# A two-helix minibinder against KLLA0F16731p

The target was KLLA0F16731p, a protein from the yeast Kluyveromyces, and the sequence used may be a single domain of it. Its binding site was a mostly helical surface, with hydrophobic side chains among polar and charged ones, bordered by strand residues and a loop.

Target sequence: MTTSTADKMLKTLFVSLLDKNDRPLLVHAMDTESSQLEIKYNVLSNLALDYFGETTKGNMDAPPFYLFEMHEIVVYGEYLGQKGLKIVIGFNMREDDAIVPFFQKVKLYYLKSVINPFNDDWINQIRHKLDTLQLD

Starting binder, 65 residues: SDSSSEEAQEEEEEEIKRIAAETLEEVIENLRRQGGDSKERRELEARMRKRMRRFERRMLRELRQ

None of these binders was made or tested, and every structure and binding effect is a prediction.

At the start, binder helix 1 ran from target Q36 and I39, across V43 and L47, to the strand residues Y66 and F68 to M70. Binder helix 2 came back alongside it, from target Y51 and D50 to N42. Each candidate was built from the best design so far and compared with it.

## Along both binder helices

Carrying I19A+N30T+F55L, the first candidate was predicted to bind far more weakly than the starting design. Binder I19 had rested against target Q36, I39 and K40, and binder F55 against target N42, V43 and N46. Binder N30 had hydrogen-bonded to the backbone of target E69. All three replacements had less reach and may have left gaps, but no reliable bound arrangement emerged to show which mattered. The starting design was retained.

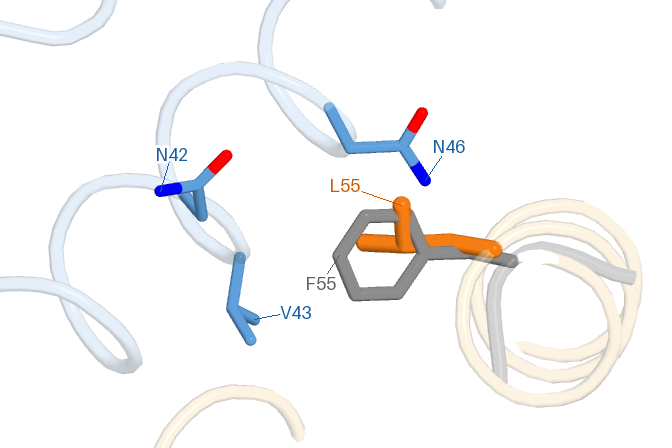
Binder F55L is overlaid on the earlier design's pose beside target N42, V43 and N46, with the old side chain gray, the new one orange and target residues blue. Throughout, dashed lines are the polar contacts of just the one model drawn; the text goes by what most predictions agree on, which may be fewer bonds.

Were the binder to take on I16V+L24Q+M52I, the predicted result would be a large loss of binding. The original side chains all made hydrophobic contacts: I16 with target I39, L24 with target L47, and M52 with target V43 and L47. A polar amide facing leucine could have been costly, as could swapping flexible methionine for branched isoleucine. The candidate could not be placed with confidence and was discarded.

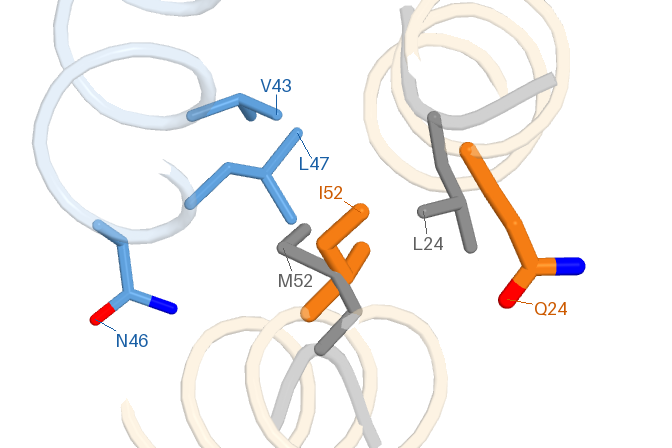
Binder M52I and L24Q are overlaid on the earlier design's pose near target V43, N46 and L47.

## The strand edge and the polar contacts

The next change evaluated was N30Y, and it gave a looser predicted binder than the starting design. Tyrosine still lay against target E69 and M70, but the asparagine's hydrogen bond to the E69 backbone was gone, along with the bond from binder Q34 to target Y66. This edge appeared to favor a small, well-placed amide over extra aromatic surface, and N30 was retained.

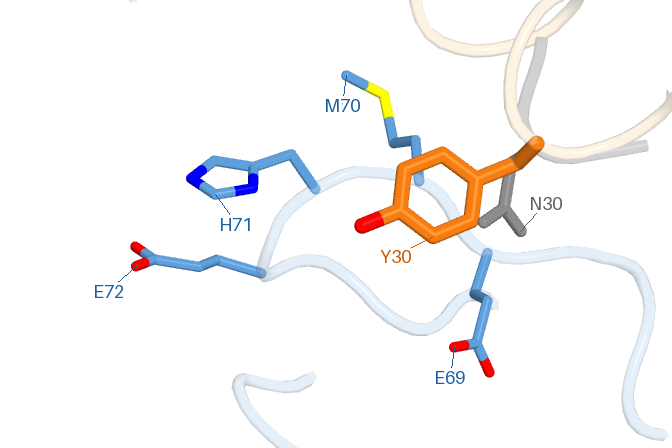
Binder N30Y is shown with target E69, M70, H71 and E72.

For E15Q+R51Y, the prediction read: probably a much worse binder. Binder E15 had hydrogen-bonded to target Q36, while binder R51 lay along target N46, L49 and D50 and formed a salt bridge with D50. Tyrosine cannot supply that positive charge, which offered a plausible explanation. Without a dependable model of the complex or a test of R51Y alone, that remained a guess, and both changes were dropped.

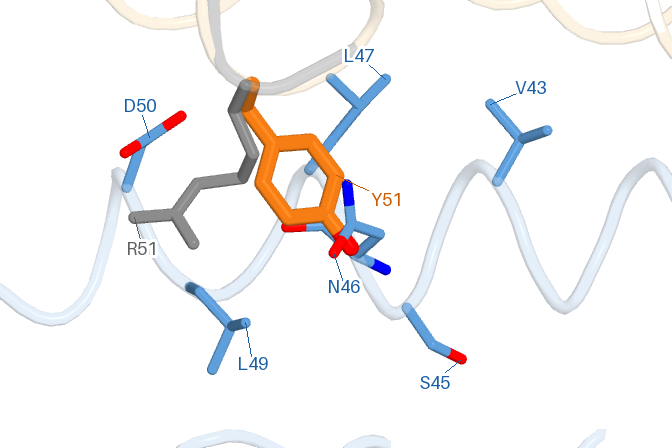
Binder R51Y is overlaid on the earlier design's pose among target residues including N46, L49 and D50.

With Q34L, the binder was heavily impaired in predicted binding relative to the starting design. Binder Q34, late in helix 1, had hydrogen-bonded to target Y66, which a leucine side chain cannot do. This change alone left the binder without a convincing position on the target, suggesting that a polar group was useful here. It was rejected.

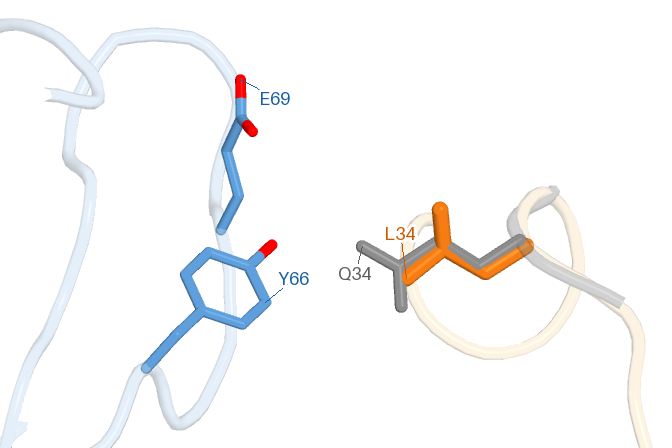
Binder Q34L is shown with target Y66 and E69.

## Around target I39, L47 and Y51

If the binder took on E26D+V27I+M48D, the expected result would be a steep fall in binding. Binder E26 had touched target M70 and H71, and binder V27 had nestled against target L47, F68 and M70. On helix 2, M48 had covered target L47, D50 and Y51. An aspartate there would bring negative charge close to both a leucine and another aspartate. That looked unfavorable, though no trustworthy pose was available to check it, and the set was discarded.

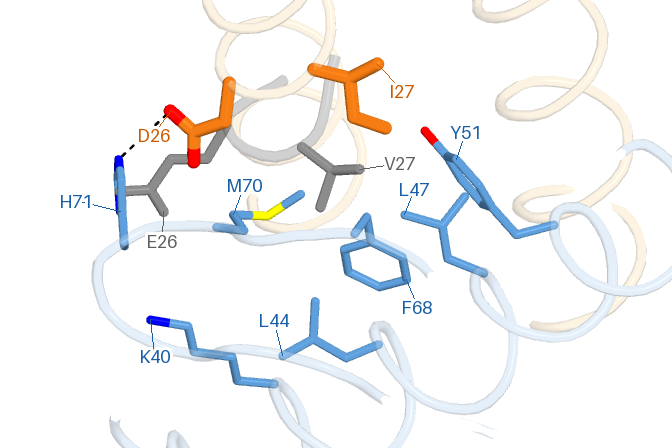
Binder V27I and E26D are shown with target residues including L47, F68, M70 and H71.

Next under evaluation was E15A+I16E, which was modelled as binding more loosely than the starting design. Alanine gave up the hydrogen bond to target Q36, and the new glutamate still touched target I39, setting a charged residue against a hydrophobic one. Elsewhere, binder I19 lost contact with target K40, while binder R51 gained a salt bridge to target D22. Either change could have caused the decline, and neither was kept.

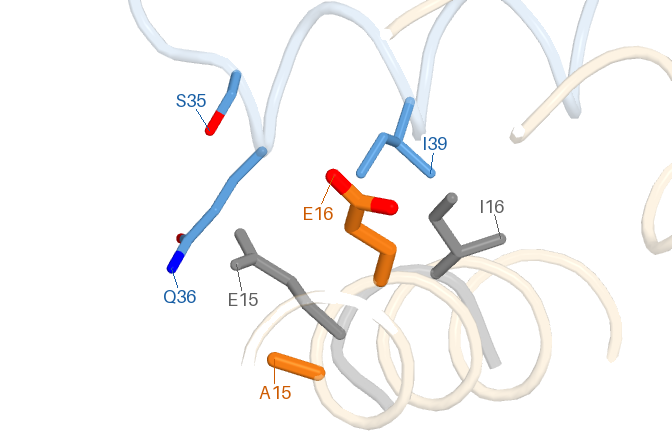
Binder I16E and E15A are shown with target S35, Q36 and I39.

The forecast for E26Q+Q34E+M48Q was probably a far poorer binder. Originally, binder E26 met target M70 and H71, binder Q34 bonded to target Y66, and binder M48 lay over target L47, D50 and Y51. Glutamine may have been too polar to stand in for that methionine. No credible complex was obtained, however, and the three effects could not be separated. The starting design remained the best so far.

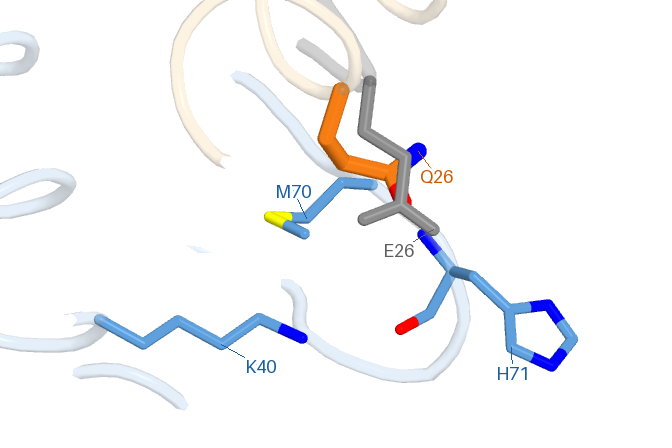
Binder E26Q is overlaid on the earlier design's pose near target K40, M70 and H71.

Bearing I16L+L44P, the binder fell far below the starting design in predicted binding. Binder I16 had contacted target I39, and binder L44 had leaned on target Y51. Proline lacks the backbone NH used in helical hydrogen bonding, so it may have distorted helix 2, although the leucine at 16 could also have contributed. The candidate had no well-defined pose and was set aside.

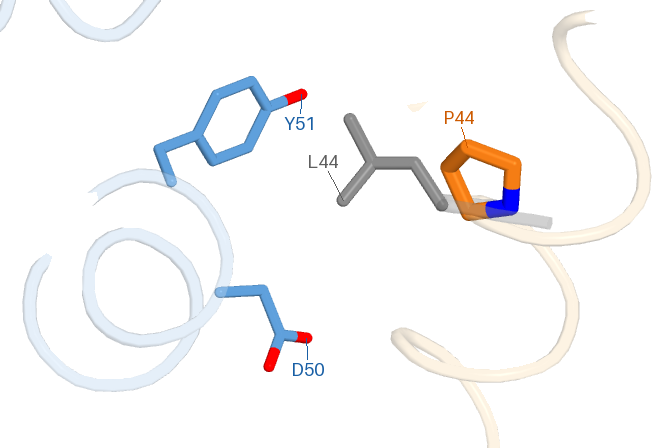
Binder L44P is shown with target D50 and Y51.

## The early turns of helix 1

Were E12R introduced, the predicted result would be an improvement in binding. Neither glutamate nor arginine at this helix 1 position made steady contact with the target. Binder R51 gained a salt bridge to target D22, but that bridge had also appeared with the unsuccessful E15A+I16E, so the contacts did not clearly explain the gain. Reversing a charge in a glutamate-rich stretch may have eased repulsion within the helix or with the target. E12R was carried forward in the new best design so far.

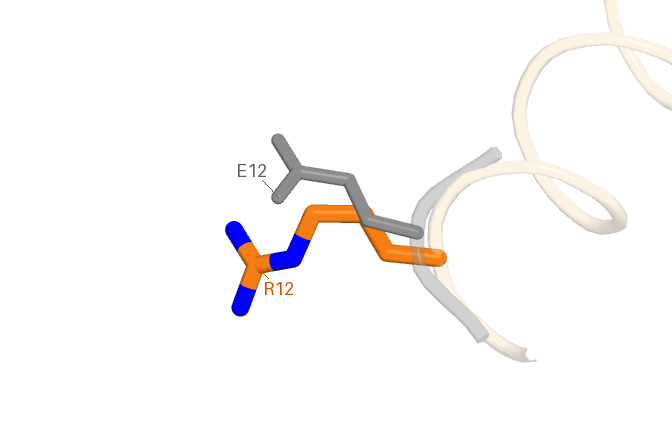
Binder E12R is shown with no target residue close enough to be drawn.

## The middle of the interface

The pair evaluated next was L44D+M48F, and the candidate was predicted to bind far more loosely than the best design so far. Binder L44 had lain against target D50 and Y51, and binder M48 against those residues and target L47. Aspartate might have been repelled by D50, and a rigid phenyl ring might not have fitted where methionine did. No reliable pose distinguished these possibilities, and the pair was dropped.

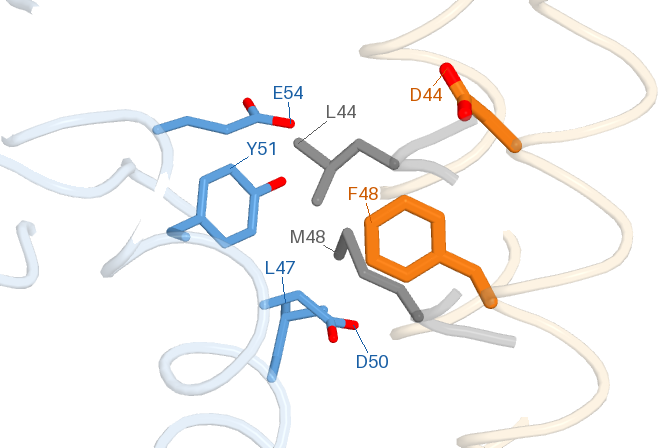
Binder M48F and L44D are shown with target L47, D50, Y51 and E54.

On I16V+L24A+V27G, the computed verdict was probably a much weaker binder. Each change trimmed a hydrophobic side chain of helix 1: I16 had faced target I39, L24 target L47, and V27 target L47, F68 and M70. Less surface would likely be buried, and glycine also tends to destabilize helices. The candidate found no convincing placement and went no further.

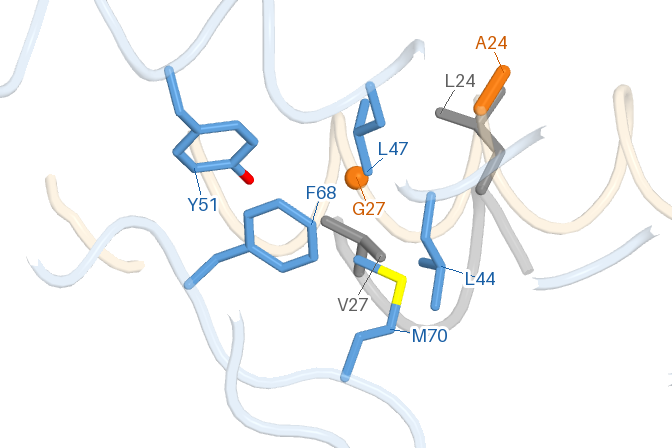
Binder V27G and L24A are shown with target L44, L47, Y51, F68 and M70.

Carrying E26R+V27E, the binder was impaired in predicted binding relative to the best design so far. Position 26 still touched target M70. The glutamate at 27 kept contact with target L47 and M70 and hydrogen-bonded to target Y51, but no longer met F68. Among other shifts along helix 1, T23 gained a hydrogen bond to target H71 while parting from target L44, and binder L24 lost target L47. New hydrogen bonds apparently did not repay the lost hydrophobic packing, and neither change was kept.

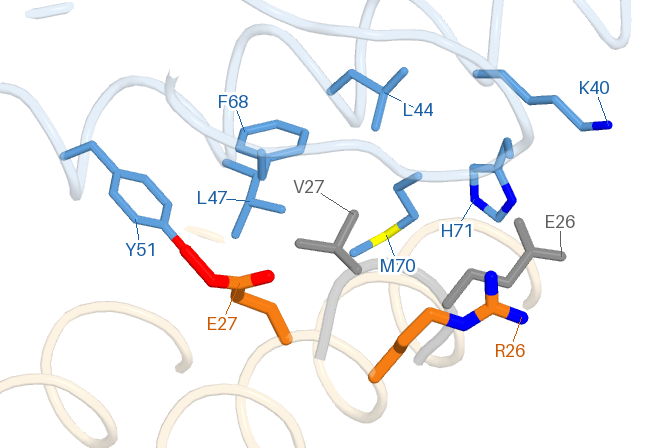
Binder V27E and E26R are shown with target residues including L47, Y51, F68 and M70.

## Along the target's helical face, from S35 to E54

If the binder adopted R47I, the expected result would be a large loss of binding. In the best design so far, R47 on helix 2 lay against target E54 and formed a salt bridge with it. Isoleucine touched target D50 instead and offered no charge to either acidic residue. Because this change came alone, it was good evidence that the position favored a long, positive side chain. It was rejected.

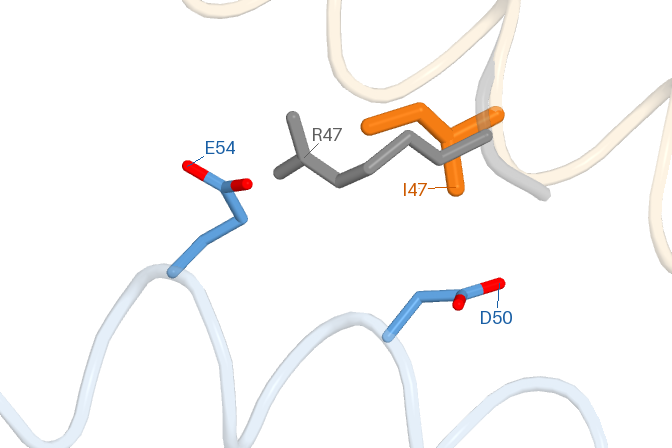
Binder R47I is shown with target D50 and E54.

It was I19V+M48L that came next, and the result was a tighter predicted binder than the best design so far. Valine kept the contacts with target Q36, I39 and K40, and leucine kept those with target L47, D50 and Y51. Binder E15 moved its hydrogen bond from target Q36 to S35, binder T23 picked up target K40, and binder R51 lost its bridge to target D22. These modest hydrophobic substitutions may have let the helices settle more comfortably, though neither could be credited alone. Both were carried forward with E12R.

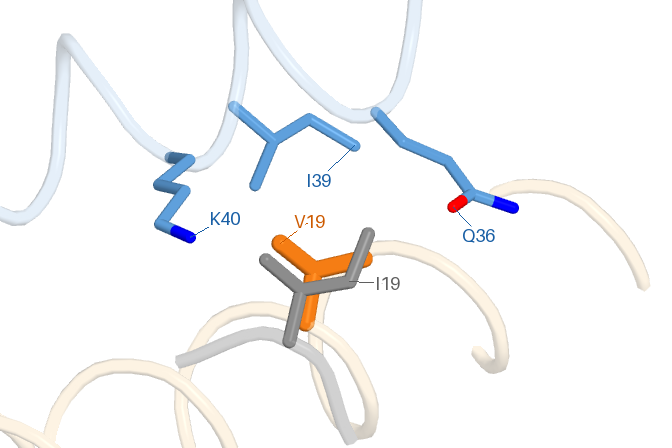
Binder I19V is shown with target Q36, I39 and K40.

For I16Q, the prediction was probably a worse binder. Glutamine still reached target I39, but on the other helix, binder M52 lost contact with target L47. As the earlier glutamate at 16 had hinted, a polar side chain could touch I39 yet apparently suit it less well than isoleucine. Binder I16 stayed.

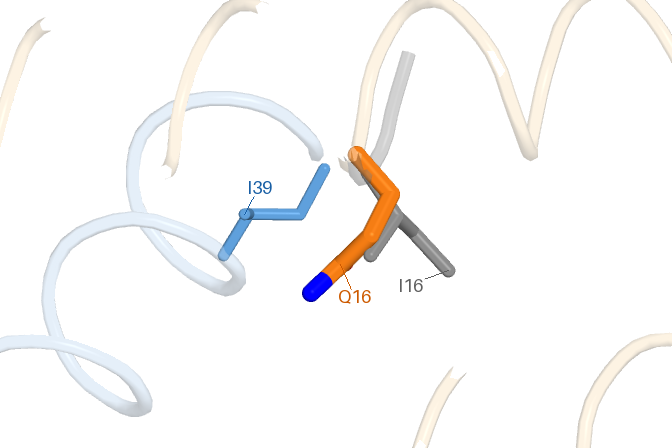
Binder I16Q is shown with target I39.

With Q34E+R47K+L63V, the binder was improved in predicted binding over the best design so far. Binder Q34 had by now only grazed target Y66, whereas glutamate made a hydrogen bond to it. Lysine preserved the salt bridge to target E54, and position 63 on helix 2 had no lasting target contact before or after. The renewed bond was a plausible source of the gain, but no candidate isolated it. Q34E had also appeared in a failed combination, a reminder that a group's result need not describe each member. All three changes were kept.

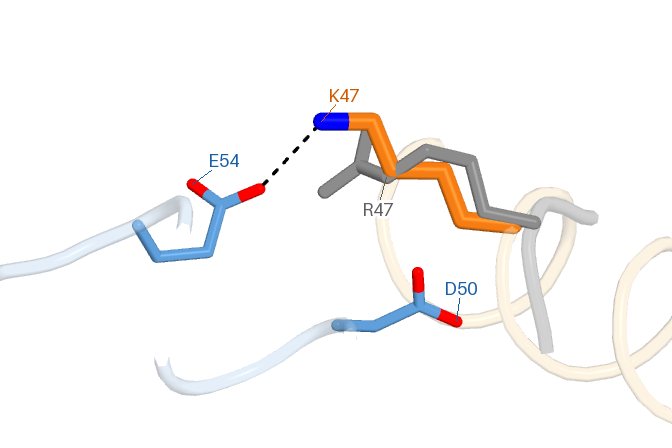
Binder R47K is shown with target D50 and E54.

## The whole interface

That last candidate was the best design overall. It carried E12R+I19V+Q34E+R47K+M48L+L63V and was predicted to bind far better than the starting design, with a confidently modelled interface. In that model, binder R12 reached target I39 and binder E26 formed a salt bridge with target K40. Binder R58 sat near target R23, a possible repulsion that no candidate explored.

Final binder sequence: SDSSSEEAQEEREEEIKRVAAETLEEVIENLRREGGDSKERRELEAKLRKRMRRFERRMLREVRQ

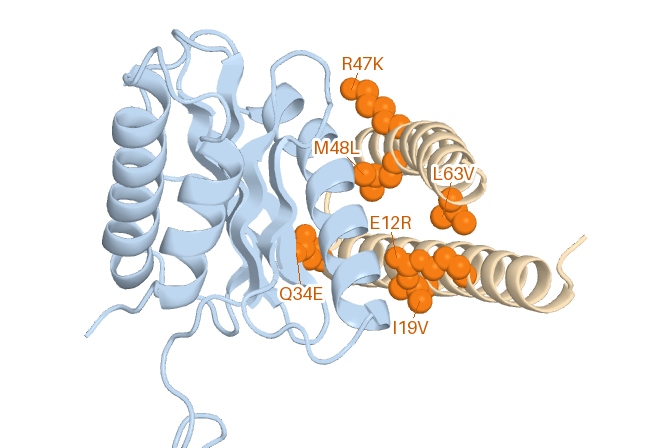
The final complex is shown with the target pale blue, the binder pale orange and the side chains that differ from the start as orange spheres.

The predictions favored a hydrophobic stripe over target I39, V43, L47 and Y51, supplied by binder I16, V19, L24 and V27 on helix 1 and L44, L48, M52 and F55 on helix 2. Valine at 19 and leucine at 48 worked well as a pair. Most of these positions were changed only in groups, so the evidence was stronger for the stripe than for any one member.

Around that stripe, the predictions favored matched polar partners: a small amide at binder 30 for the backbone of target E69, a hydrogen-bonding side chain at binder 34 for target Y66, and a positive charge at binder 47 for target E54. Arginine at binder 51, facing target D50, probably belonged with them, and arginine was preferred to glutamate at binder 12. The changes to avoid, on these predictions, were putting polar or charged residues into the stripe, trimming it heavily, placing proline or glycine in the helices, and trading the polar partners for hydrophobic bulk.